Interviewer: The target is a YokE-like PH domain-containing protein from Pseudomonadota, possibly just one domain of it. Its sequence is: MSSGLKLEQIKAYFEQHQLPAFDSSSIIYGMINAKAWQYALFSGLATLGIKHLLIYFNAEKIILIGLSLTANLTQSITVIPMTKVSDLSFKKGIFRGEITFTFEQKKYQIKVPNFIVAAKWHKGNLKNILERYIIRYS

The starting design is a 73-residue minibinder: GLSLKEQIKKTDKEDDEKLDEGFITLLLYAYLEENGKLTKKIARRLIRRLQKLSREVAENSKKLARLEIAYAQ

Where does it sit?

Designer: Two binder helices lie against the target's strands and neighbouring loops. The strands offer nonpolar surface at Tyr29, Met31 and Ile50, polar Asn33, and positively charged Arg96 and Lys111. The loops add Leu48, Leu69 and Thr70. Every structure and binding outcome here is computed, not measured.

Interviewer: Each round is compared with the incumbent, the best design so far. Does changing the binder's leucine 26 to phenylalanine cost us any binding?

Designer: No, it gains predicted binding and becomes the incumbent. This first-helix position keeps the target's Tyr29, His52 and Ala71 and trades Thr70 for Leu69. A ring plausibly suits those aromatic neighbours. Binder Phe23 also picks up target Arg96 and Val112, and binder Tyr31 reaches target Val117.

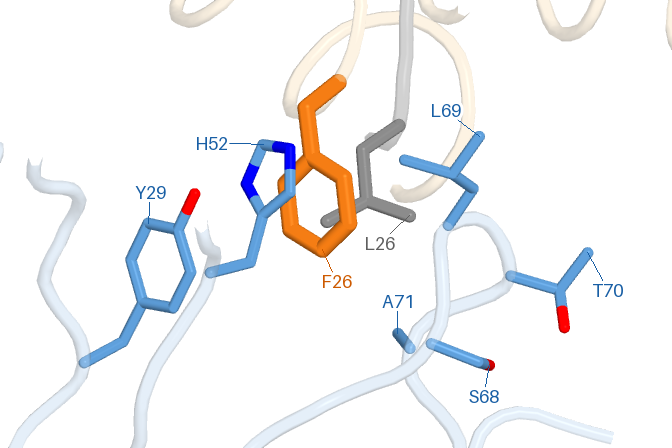
Leucine 26 (gray) to phenylalanine (orange), with target residues including Tyr29, His52, Leu69 and Ala71 in blue. Each close-up shows one of several predicted models, with close polar atoms joined by dashes; a bond that most other predictions lack is treated as absent in the text.

Interviewer: Would you expect isoleucine 47 to methionine to loosen the hold?

Designer: Yes, the modelled hold loosens, so isoleucine stays. From the second helix, it rests against the target's Leu69 and Thr70. Methionine keeps only Leu69, which binder Gln51 no longer reaches. The branched shape may fit this loop better.

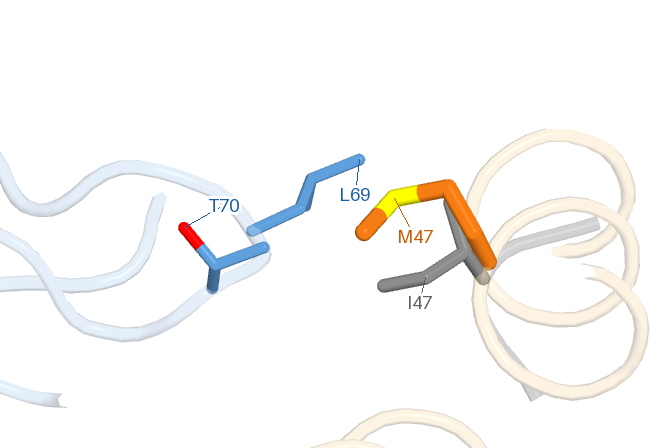
Isoleucine 47 to methionine, beside target Leu69 and Thr70.

Interviewer: For lysine 62 to valine, which way does binding move, if at all?

Designer: Upward in the prediction, and valine is carried forward. The second-helix lysine lies against target Leu48, whereas valine only grazes it, so the contacts don't explain the gain.

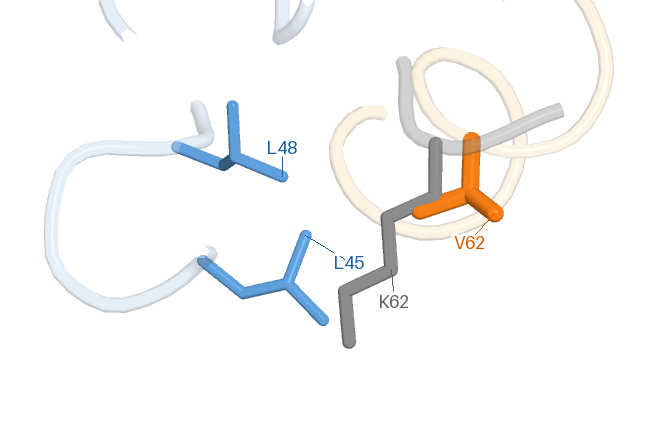
Lysine 62 to valine, with target Leu45 and Leu48.

Interviewer: What happens to binding with leucine 19 to serine?

Designer: It is predicted to go down, and the incumbent stands. Leucine, on the first helix, nestles among the target's Met31, Asn33, Ile50 and Lys111. Serine offers just a hydrogen bond to Lys111, probably leaving that space underfilled. Binder Asp20 gains a salt bridge to the same lysine, but binder Glu33 lets go of target Met1 and Ser2.

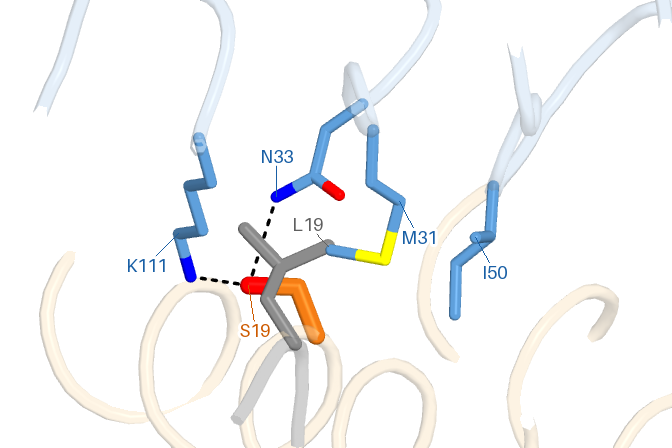
Leucine 19 to serine, among target Met31, Asn33, Ile50 and Lys111.

Interviewer: With leucine 19 to isoleucine and leucine 64 to tyrosine, does it bind less or more avidly than the incumbent?

Designer: Less avidly, as modelled, so neither is kept. Isoleucine retains target Met31 and Lys111 but misses Asn33 and Ile50, and binder Leu27 loses target Pro113. Position 64, on the second helix, goes from brushing target Lys35 to brushing Trp37. I suspect the altered branching at 19, though the replacements aren't separated.

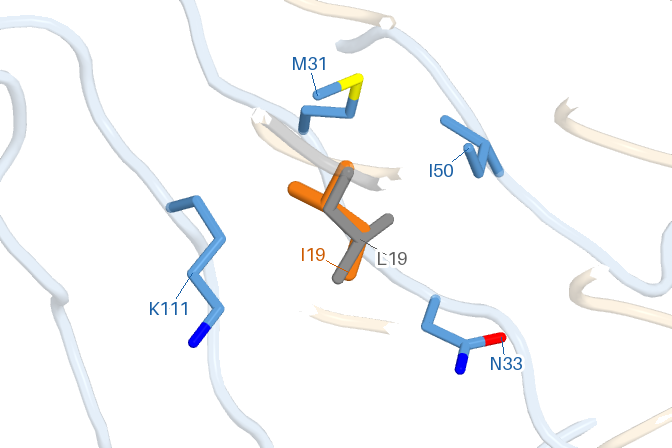
Leucine 19 to isoleucine, with target Met31, Asn33, Ile50 and Lys111.

Interviewer: Does leucine 19 to isoleucine cost us anything when paired with alanine 58 to valine?

Designer: Yes, a great deal of predicted binding, and both are dropped. Isoleucine again misses target Ile50, and binder Glu33 loses target Met1 and Ser2. On the second helix, valine meets target Leu48 just as alanine does. Valine is less comfortable in helices, which might contribute, but the contacts don't account for so large a fall.

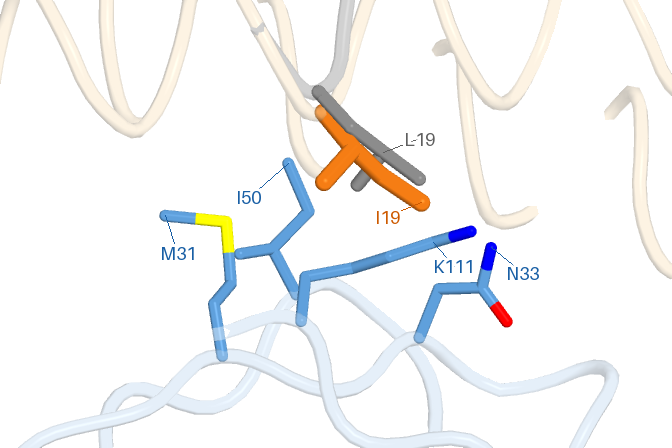
Leucine 19 to isoleucine in this pairing, beside target Met31, Asn33, Ile50 and Lys111.

Interviewer: Would you expect leucine 19 to arginine, with isoleucine 47 to tyrosine, to loosen the hold?

Designer: Yes, the predicted hold loosens sharply, so the incumbent remains. Leucine covers the patch around target Met31 and Ile50, and isoleucine touches target Thr70, but the variant can't be placed reliably. A positive charge near target Lys111 could be responsible, as could a bulky ring at 47.

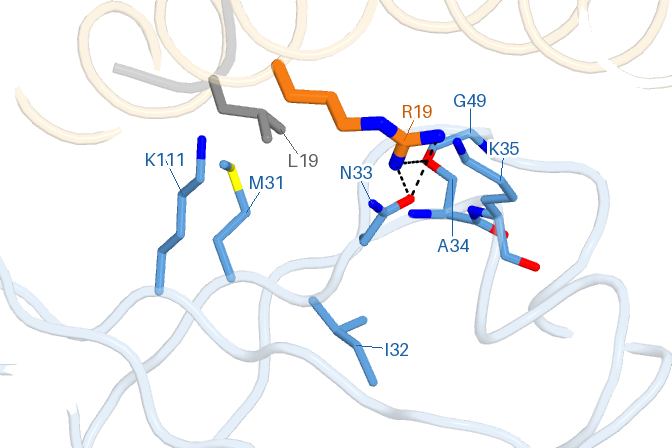
Leucine 19 to arginine, with target residues including Met31, Asn33, Lys35 and Lys111.

Interviewer: Which direction does binding take with leucine 50 to tyrosine and glutamate 68 to valine?

Designer: Steeply downward in the prediction, and neither second-helix replacement survives. Tyrosine keeps leucine's contact with target Leu69 and adds packing and hydrogen bonds at His52 and Ile50, the latter through its backbone. Valine gives up glutamate's faint touch on target Trp37. Binder Phe23 gains target Phe95, but binder Phe26 and Leu27 lose target Leu69 and Pro113, respectively. Perhaps tyrosine makes its new contacts at the first helix's expense.

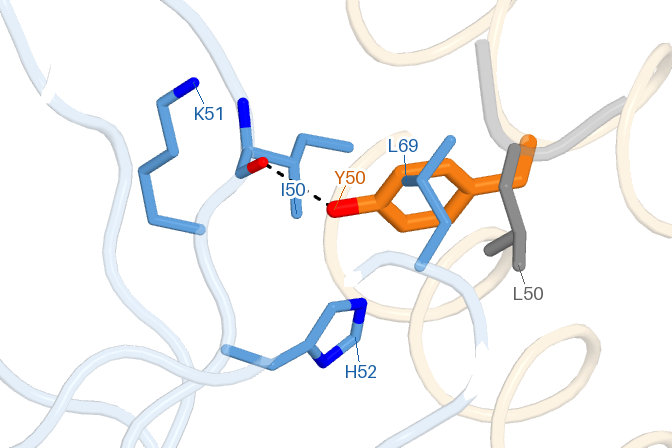
Leucine 50 to tyrosine, with target Ile50, Lys51, His52 and Leu69.

Interviewer: What happens with phenylalanine 23 to valine?

Designer: Binding is expected to fall a long way, so valine is set aside. The first-helix ring spans the target's Tyr29, Met31, Arg96, Lys111, Val112 and Pro113. The variant has no trustworthy bound arrangement, and valine is presumably too short to cover that surface.

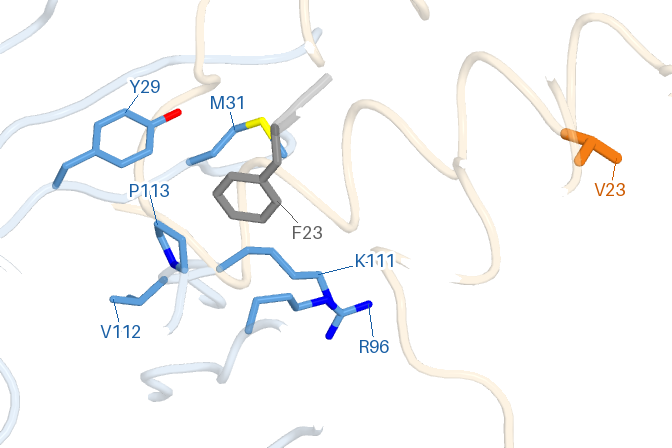
Phenylalanine 23 to valine, laid onto the earlier design's pose, with target residues including Tyr29, Met31 and Pro113.

Interviewer: Does leucine 19 to phenylalanine, plus phenylalanine 26 to tryptophan, make it bind less or more avidly?

Designer: Less avidly by computation, and we keep the incumbent. Phenylalanine retains leucine's partners and adds target Ile32. Tryptophan reaches target Leu5 and swaps packing against Leu69 for a hydrogen bond to its backbone. However, binder Asp16 loses its salt bridge to target Lys111, while binder Phe23 and Leu27 come away from target Tyr29 and Pro113. The combined bulk may unsettle the helix.

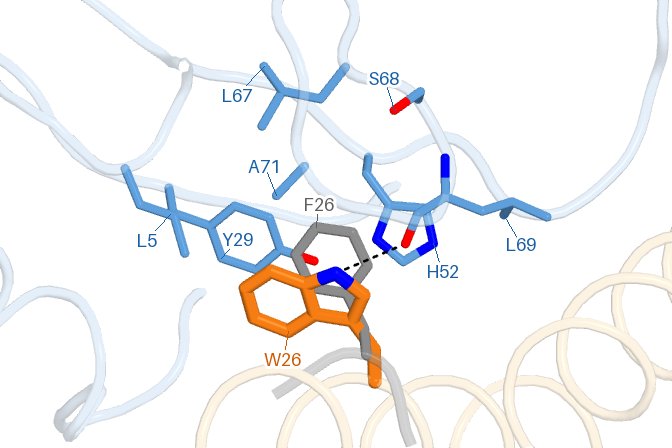
Phenylalanine 26 to tryptophan, with target residues including Leu5, Tyr29, His52 and Leu69.

Interviewer: Does aspartate 12 to leucine cost us anything?

Designer: Yes, predicted binding suffers heavily, so aspartate stays. It forms a salt bridge from the first helix to target Lys35, which leucine cannot do. That is a plausible cause, although the variant's placement is too uncertain to confirm it.

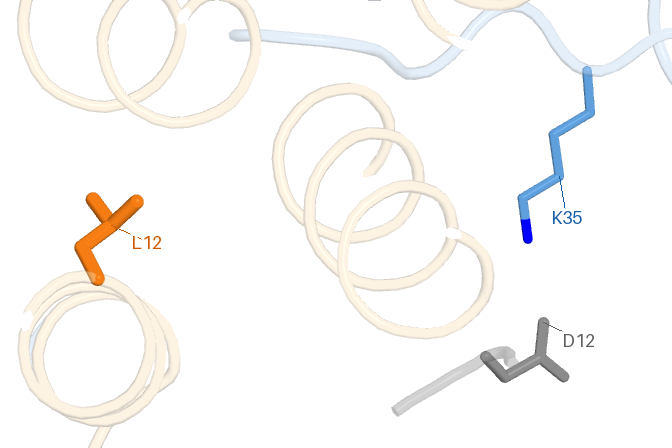
Aspartate 12 to leucine, laid onto the earlier design's pose, with target Lys35.

Interviewer: Would you expect phenylalanine 23 to methionine, with glutamate 34 to glutamine, to loosen the hold?

Designer: No, the modelled hold tightens, making this the incumbent. Methionine, long and flexible, keeps all the ring's target partners except Val112. Further along the first helix, glutamine exchanges a salt bridge to target Lys6 for packing and a backbone hydrogen bond at Ala118. Binder Asp16 gains a salt bridge to target Arg96, and binder Phe26 reaches target Leu67. Neither replacement can take the credit alone.

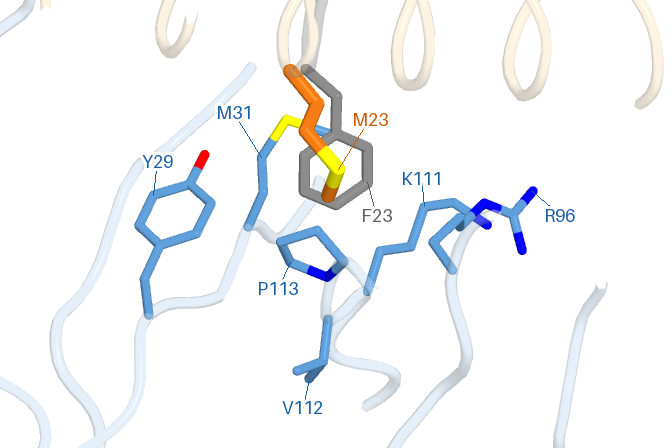
Phenylalanine 23 to methionine, with target residues including Tyr29, Met31, Arg96 and Pro113.

Interviewer: For lysine 18 to methionine and phenylalanine 26 to isoleucine, what is the direction of any change?

Designer: Far downward in predicted binding, so both are discarded. The first-helix lysine only skims target Ile50, while the ring contacts target Tyr29, His52, Leu67, Leu69 and Ala71. Losing the ring seems the likelier cause, but there are two replacements and no dependable structure to inspect.

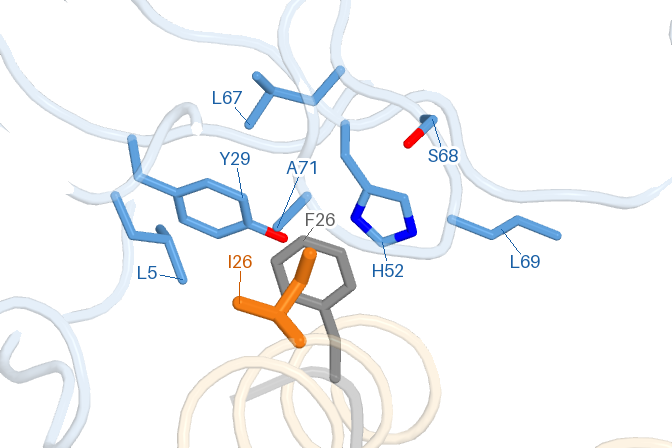
Phenylalanine 26 to isoleucine, with target residues including Tyr29, His52, Leu67 and Leu69.

Interviewer: What happens with aspartate 15 to isoleucine and leucine 50 to methionine?

Designer: Binding is predicted to go up, and both join the incumbent. On the first helix, isoleucine loses aspartate's hydrogen bond to target Asn33 and scarcely reaches it. Methionine lies against target Leu69, as leucine does. Isoleucine may suit the helix better, or methionine may settle more easily, but the contacts leave this round unexplained.

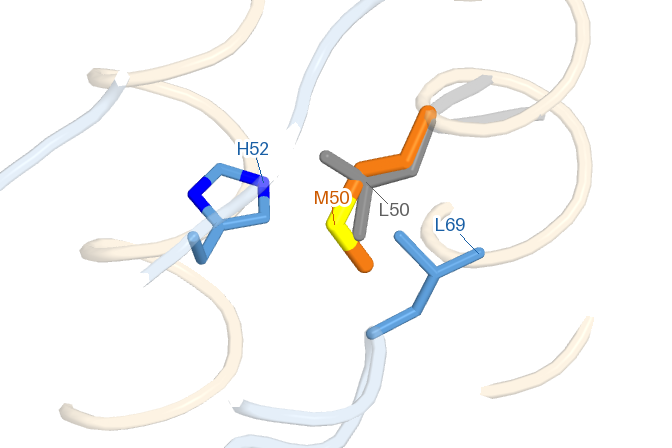
Leucine 50 to methionine, beside target His52 and Leu69.

Interviewer: With threonine 39 to serine, does it bind less or more avidly?

Designer: About equally, as modelled, so threonine remains. This position sits in a binder loop, where neither side chain makes lasting contact with the target.

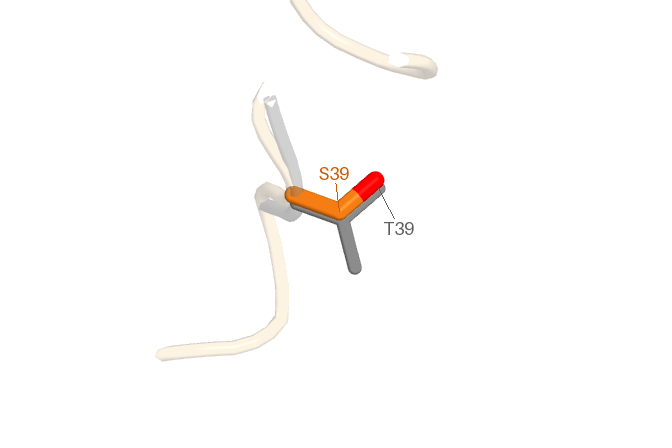
Threonine 39 to serine, with no target residue near enough to draw.

Interviewer: Does glutamate 33 to lysine cost us anything?

Designer: No real cost; predicted binding holds, and the incumbent is unchanged. Glutamate, on the first helix, hydrogen-bonds to target Met1 and Ser2. Lysine still touches Met1 and bonds to target Asn72 and the backbones of Ser2 and Thr70. Binder Gln34 shifts its packing from target Ala118 to Ser3 and Lys6, and binder Leu27 loses target Pro113. The exchanges may cancel, or simply matter little.

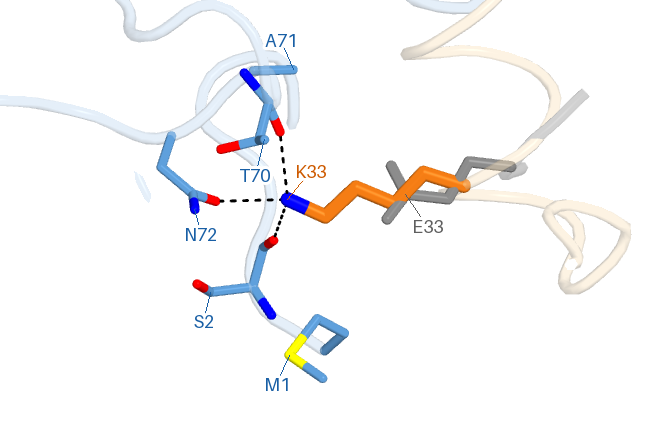
Glutamate 33 to lysine, with target residues including Met1, Ser2, Thr70 and Asn72.

Interviewer: Would you expect glutamate 33 to isoleucine to loosen the hold?

Designer: No, the computed hold is about the same, and glutamate stays. Isoleucine gives up the bonds to target Met1 and Ser2 without finding a stable partner. Together with the lysine round, that suggests these contacts contribute little.

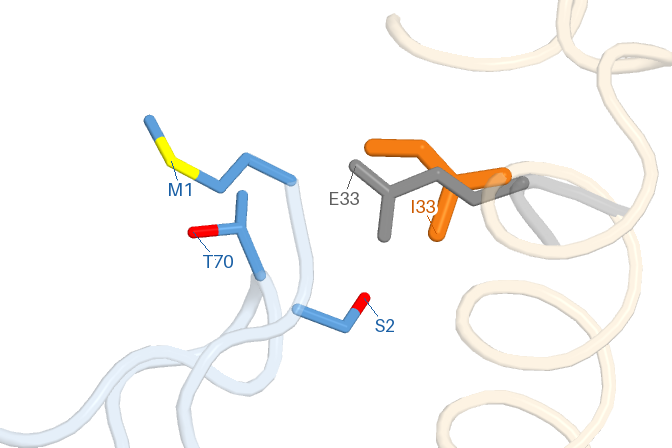
Glutamate 33 to isoleucine, with target Met1, Ser2 and Thr70.

Interviewer: Which design ranks best overall?

Designer: The one combining aspartate 15 to isoleucine, phenylalanine 23 to methionine, leucine 26 to phenylalanine, glutamate 34 to glutamine, leucine 50 to methionine and lysine 62 to valine. Its predicted binding is far better than the starting design's, and its interface is modelled with confidence. Its sequence is: GLSLKEQIKKTDKEIDEKLDEGMITFLLYAYLEQNGKLTKKIARRLIRRMQKLSREVAENSVKLARLEIAYAQ

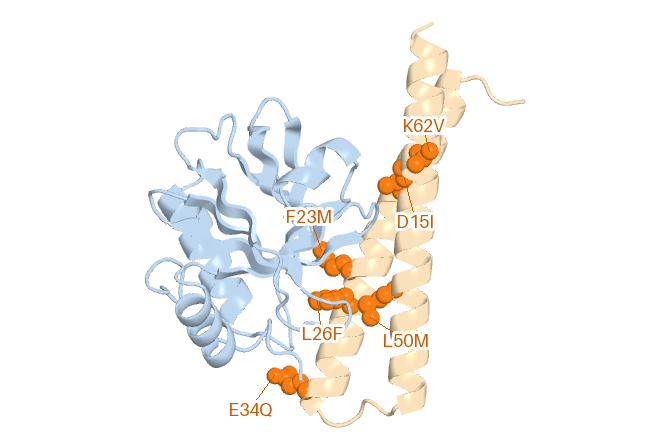
The whole final complex, with the target pale blue, the binder pale orange and side chains that differ from the start as orange spheres.

Interviewer: So what does this target want from a binder?

Designer: The predictions favor a well-fitted nonpolar face on the first helix. That means leucine at 19 against target Met31 and Ile50, a side chain with the reach of methionine or phenylalanine at 23 across target Tyr29, Met31 and Pro113, and phenylalanine at 26 beside target Tyr29 and His52. Acidic residues accompany it: binder Asp16 and Asp20 pair with target Arg96, Asp16 also with Lys111, and binder Asp12 appears worth keeping.

On the second helix, they favor isoleucine at 47 and, as part of a pair of replacements, methionine at 50, along the target loop bearing Leu69 and Thr70. Binder Ser54 and Ser61 hydrogen-bond to the target's Ile50 backbone and Asn33, though no round tests them. Binder positions 33 and 39 tolerate the replacements tried.

The predictions argue against serine at 19, valine at 23, leucine at 12 and methionine at 47. With less certainty, because they come in pairs, they also disfavor the other replacements tried at 19, isoleucine or tryptophan at 26, tyrosine at 47 or 50, and valine at 58. Extra bulk or hydrogen bonds seem to offer little when contacts elsewhere along the first helix are lost.